Scientist: The target is threonylcarbamoyl-AMP synthase from Pseudoalteromonas translucida: MSDQSTIAAAITCLAQGEVILYPTEAVYGLGCDPDNQQAVERLLAIKQRPVEKGLILIADNYGQLLKYVDDAKIPMDKRADIFSSWPNAITWVMPAAKNTPKWLTGQYDTIAVRVTNHPTVKRLCQEFGKPLVSTSANLSGQNTVLSIAEAKSQFTEQIGYYVDEPLGGNTQPSTIKDAMNGKVFRG

The starting design is a 67-residue minibinder: RSPRALLDEALDLVDDEDDAIVVVRAYKLAFEDADDGGSSAAVRARRRRAFLRLRRFLRRRRRRRRR

Where do they meet?

Colleague: The binder's second helix lies across the target's Ile56, Tyr108, Ile176 and Phe185, with charged target residues such as Lys47, Asp178 and Lys183 nearby. All structures and outcomes here are predicted by a model, not measured in experiments.

Scientist: What happens with isoleucine in place of Val24, on that helix?

Colleague: Predicted binding is about the same, so the starting design remains the incumbent, our best so far. Both side chains rest against the target's Ile176 and Phe185, and the extra carbon finds no new partner.

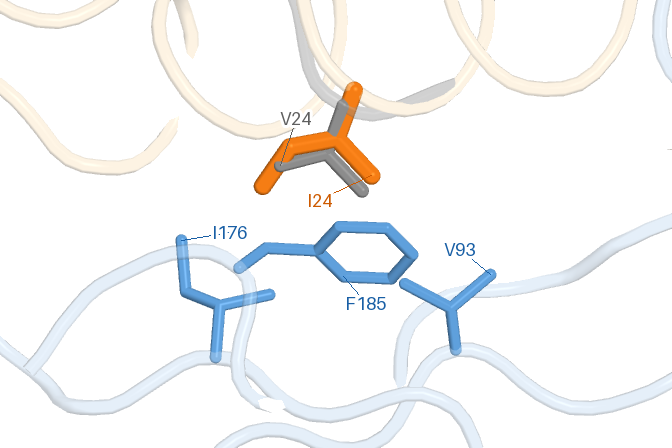
Isoleucine in place of Val24 near the target's Ile176 and Phe185, with the old side chain gray, the new one orange and target residues blue. Each close-up shows one of several predicted models, with close polar atoms joined by dashes; some don't hold up in repeat predictions, and the text doesn't count them.

Scientist: And alanine in place of Ile21 with valine in place of Arg25, on the same helix?

Colleague: That design is predicted to bind far more weakly and has no reliable placement. In the incumbent, Ile21 nestles among the target's Ile56, Thr91, Ala112 and Ile176, while Arg25 hydrogen-bonds to the target's Thr105 and Thr110. Shortening either could remove an anchor.

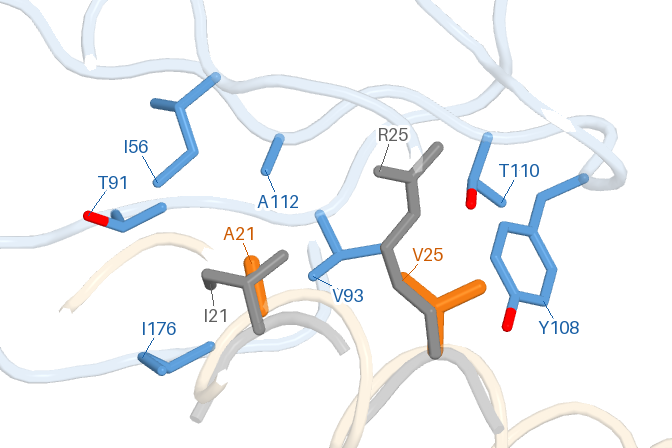
Alanine in place of Ile21 and valine in place of Arg25, near the target's Ile56, Thr110 and Ile176.

Scientist: What about aspartate in place of Glu17, with glutamate in place of both Asp36 and Arg60?

Colleague: It is predicted to bind about as tightly, and the incumbent stays. On the second helix, Asp17 keeps a hydrogen bond to the target's Ser174, loses its Ile56 and Thr91, and trades a salt bridge with its Arg114 for one with Arg186. Binder positions 36, in a loop, and 60, on the third helix, make no lasting contact.

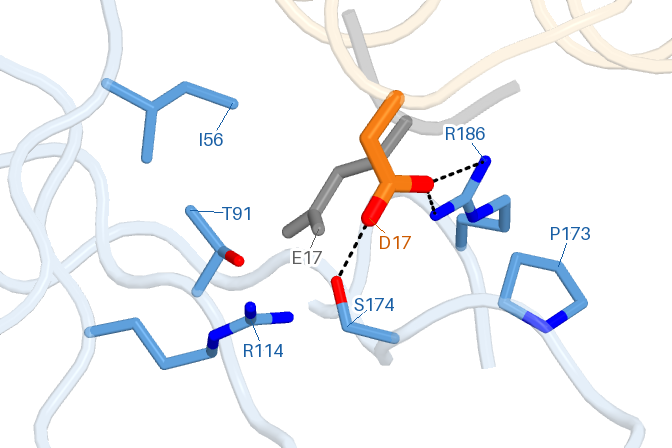
Aspartate in place of Glu17, near the target's Arg114, Ser174 and Arg186.

Scientist: Suppose aspartate in place of Glu17 comes with valine in place of Glu32 and alanine in place of Arg56?

Colleague: Again predicted binding hardly moves, and nothing is kept. Asp17 makes the same trade. On the second helix, Val32 still touches the target's Lys183, giving up both a salt bridge there and a like-charge encounter with the target's Asp178, which may cancel out. Binder position 56 stays off the interface.

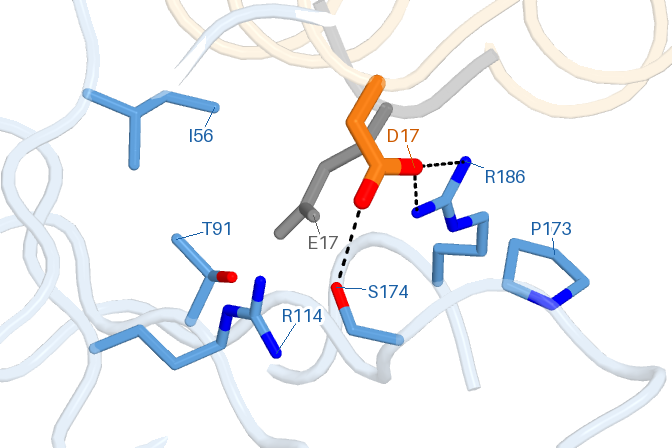
Aspartate in place of Glu17, with the target's Thr91, Ser174 and Arg186.

Scientist: How does tryptophan in place of Glu32 fare?

Colleague: It is predicted to bind slightly more weakly and is dropped. The ring spreads over the target's Asp178, Asn181, Lys183, Val184 and Phe185, but covering this partly polar patch may not repay the lost salt bridge.

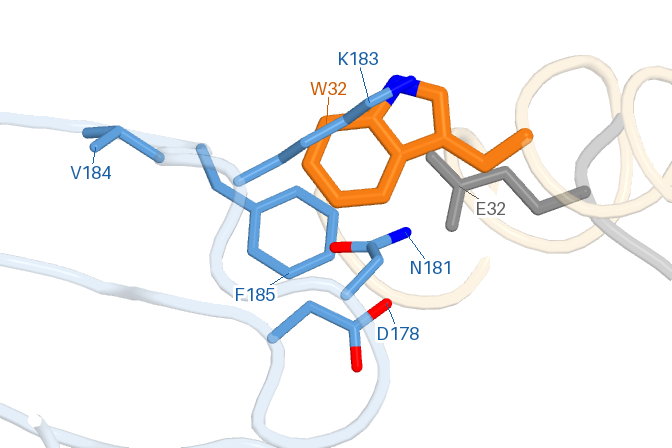
Tryptophan in place of Glu32, near the target's Asp178, Lys183 and Phe185.

Scientist: Take phenylalanine in place of Ala20, tryptophan in place of Ala26 and tyrosine in place of Arg46.

Colleague: Far weaker binding is predicted, with no dependable structure, so the incumbent holds. Ala20 only grazes the target's Ile176 and Arg186, Ala26 its Tyr108, and Arg46 its Gln107. Large rings may not fit, though no single mutation can be blamed.

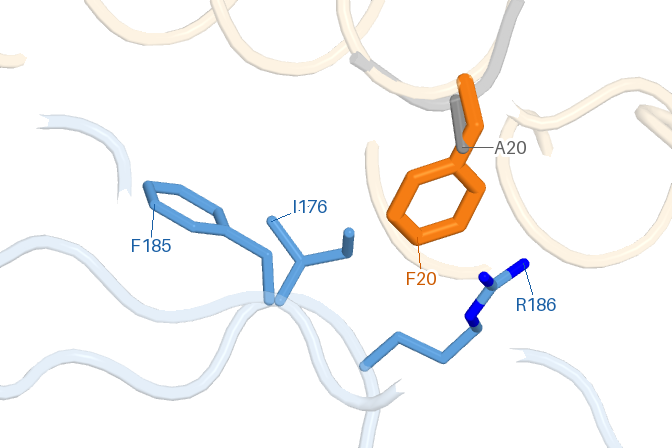
Phenylalanine in place of Ala20, near the target's Ile176, Phe185 and Arg186.

Scientist: And asparagine in place of Arg25?

Colleague: This is predicted to bind slightly more tightly and becomes the incumbent. Asn25 still meets the target's Tyr108 and Thr110 but loses arginine's hydrogen bonds to the target backbone. The binder's Asp16 gains one to the target's Ser136, so the benefit may be indirect.

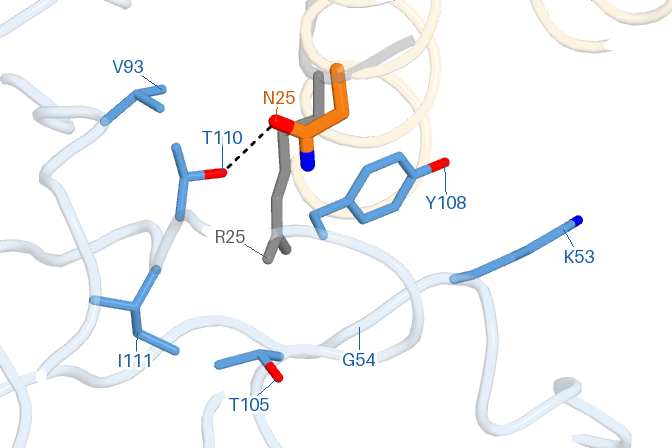
Asparagine in place of Arg25, near the target's Thr105, Tyr108 and Thr110.

Scientist: From there, what of arginine in place of Asn25 and phenylalanine in place of Tyr27?

Colleague: The pair is predicted to bind more weakly, so Asn25 stays. Arg25 regains its backbone bonds, while Asp16 lets go of the target's Ser136. Phe27 lies against the target's Phe185, as tyrosine does. Reversing the previous step should cost only a little, so the missing hydroxyl may matter too.

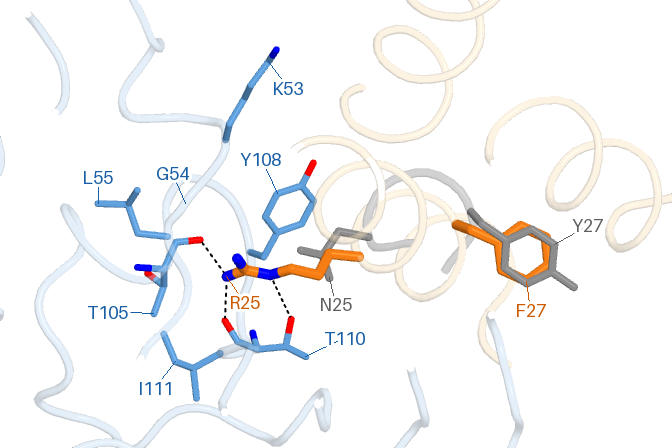
Arginine in place of Asn25 and phenylalanine in place of Tyr27, with the target's Thr105, Tyr108 and Thr110.

Scientist: How about aspartate in place of Glu17, alanine in place of Val24 and methionine in place of Asn25?

Colleague: Predicted binding is level with the incumbent, which remains. Met25 loses the hydrogen bond to the target's Thr110 but reaches its Val93, Ile111 and Ala112. Ala24 loses the target's Ile176, and Asp17 again pairs with its Arg186. Gains and losses plausibly balance.

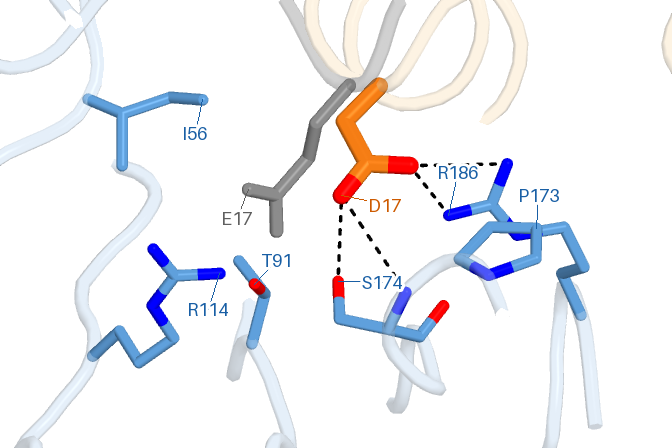
Aspartate in place of Glu17, beside the target's Ser174 and Arg186.

Scientist: What does asparagine in place of Val22 do, with arginine in place of Asn25?

Colleague: The design is predicted to bind more tightly, and both mutations carry forward. Asn22 keeps valine's contact with the target's Lys53 and adds a hydrogen bond to its Tyr108, while Arg25 again bonds to the target backbone. Only Asn22 now differs from the start, suggesting that its polar amide suits this spot.

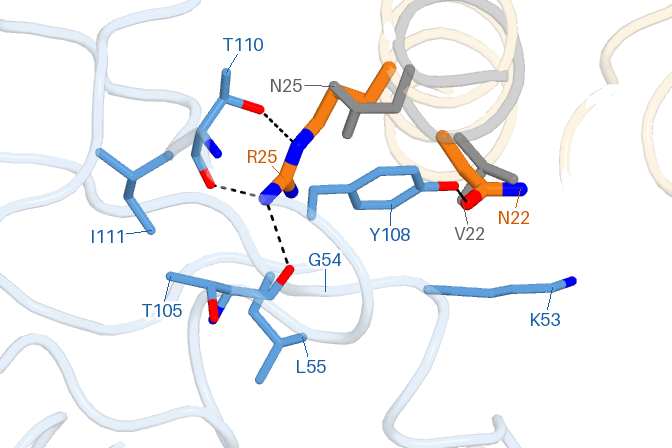
Asparagine in place of Val22 and arginine in place of Asn25, near the target's Lys53, Tyr108 and Thr110.

Scientist: And isoleucine in place of Asp15 with tyrosine in place of Arg46?

Colleague: There is no real change in predicted binding, so neither is kept. Ile15, in a binder loop, gains contact with the target's Asn143. On the third helix, Tyr46 forfeits arginine's hydrogen bond to the target's Gln107 and salt bridge with its Asp109, perhaps offsetting a gain.

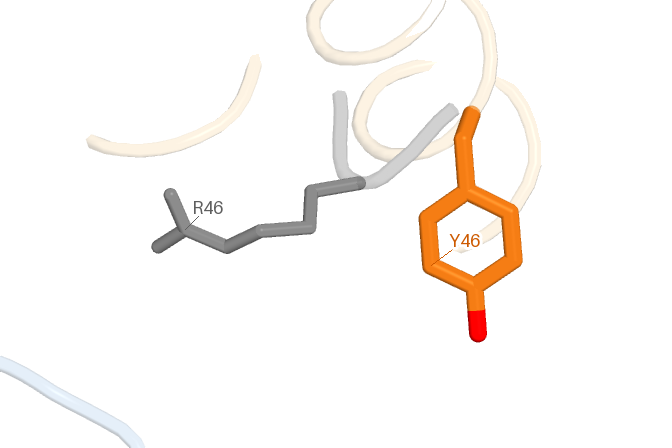
Tyrosine in place of Arg46, with the old binder laid onto the new pose and no target residue close enough to draw.

Scientist: What about aspartate in place of Tyr27 and asparagine in place of Glu32?

Colleague: This step is predicted to bind far more weakly and is discarded, with no trustworthy complex to inspect. Both original residues engage the target's Lys183, and Tyr27 also leans on its Phe185. Since position 32 tolerates other mutations fairly well, losing the ring is the likelier cause.

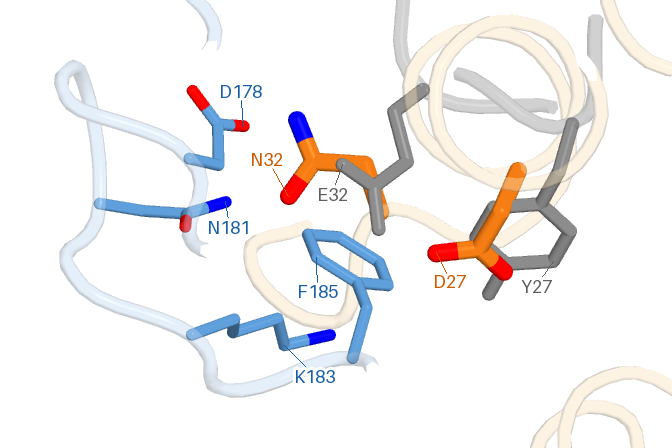
Aspartate in place of Tyr27 and asparagine in place of Glu32, near the target's Lys183 and Phe185.

Scientist: And phenylalanine in place of Val24, alone?

Colleague: It too is predicted to bind far more weakly, leaving the incumbent standing. Its position on the target is uncertain, but the space beside the target's Ile176 and Phe185, which accepts alanine, valine and isoleucine, probably cannot hold a ring.

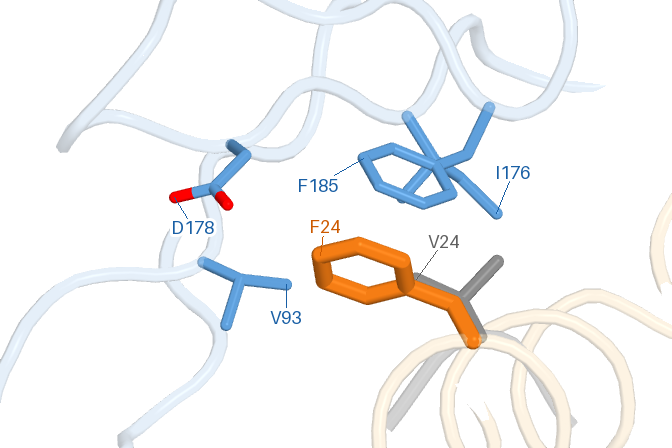
Phenylalanine in place of Val24, near the target's Val93, Ile176 and Phe185.

Scientist: Suppose we have alanine in place of both Asp12 and Val24, and valine in place of Glu32?

Colleague: Slightly tighter binding is predicted, making this the incumbent. Binder position 12, on the first helix, has no stable target contact. Ala24 retains the target's Phe185, and Val32 touches its Lys183 without putting a charge beside its Asp178. Less repulsion may help, but the contacts single out no mutation.

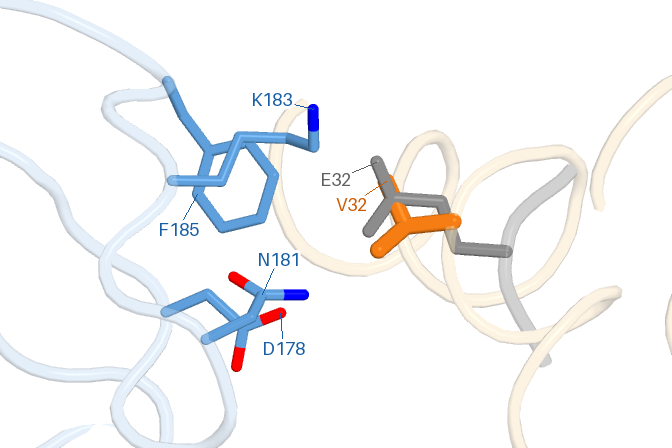
Valine in place of Glu32, near the target's Asp178 and Lys183.

Scientist: What follows from isoleucine in place of Asp15 and aspartate in place of Ala26?

Colleague: That design is predicted to bind more tightly and takes over. Ile15 settles against the target's Gln142 and Asn143, where aspartate has no steady partner. Asp26 keeps alanine's contact with the target's Tyr108 and adds a hydrogen bond to it, while Asn22 shifts its bond to the backbone of the target's Lys53. Either mutation, or both, could be responsible.

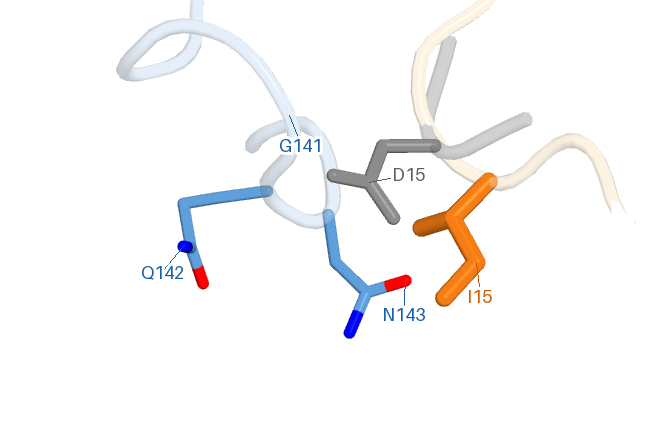
Isoleucine in place of Asp15, near the target's Gly141, Gln142 and Asn143.

Scientist: Which design is best overall?

Colleague: That one, predicted to bind far more tightly than the start. It carries Ala12, Ile15, Asn22, Ala24, Asp26 and Val32: RSPRALLDEALALVIDEDDAINVARDYKLAFVDADDGGSSAAVRARRRRAFLRLRRFLRRRRRRRRR

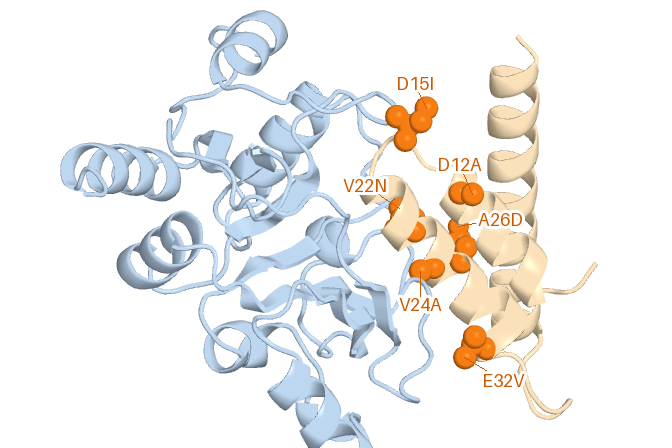
The final complex, with the target pale blue, the binder pale orange and side chains that differ from the start as orange spheres.

Scientist: So what does this target want from a binder?

Colleague: The predictions favor a second helix with a hydrophobic Ile21 against the target's Ile56 and Ile176, and a small or aliphatic residue at 24 plus tyrosine at 27 against its Phe185. The binder's Asn22, Arg25 and Asp26 supply hydrogen bonds around the target's Tyr108. Acidic binder residues 17 to 19 meet the target's Arg186, Lys47, Arg49 and Lys53, while Ile15 and Arg46 extend the binder's reach to target loops. The predictions disfavor an aromatic ring at binder position 24 and, mildly, at 32. They also argue against adding rings at 20, 26 and 46 together, shrinking 21 and 25 together, or pairing aspartate at 27 with asparagine at 32.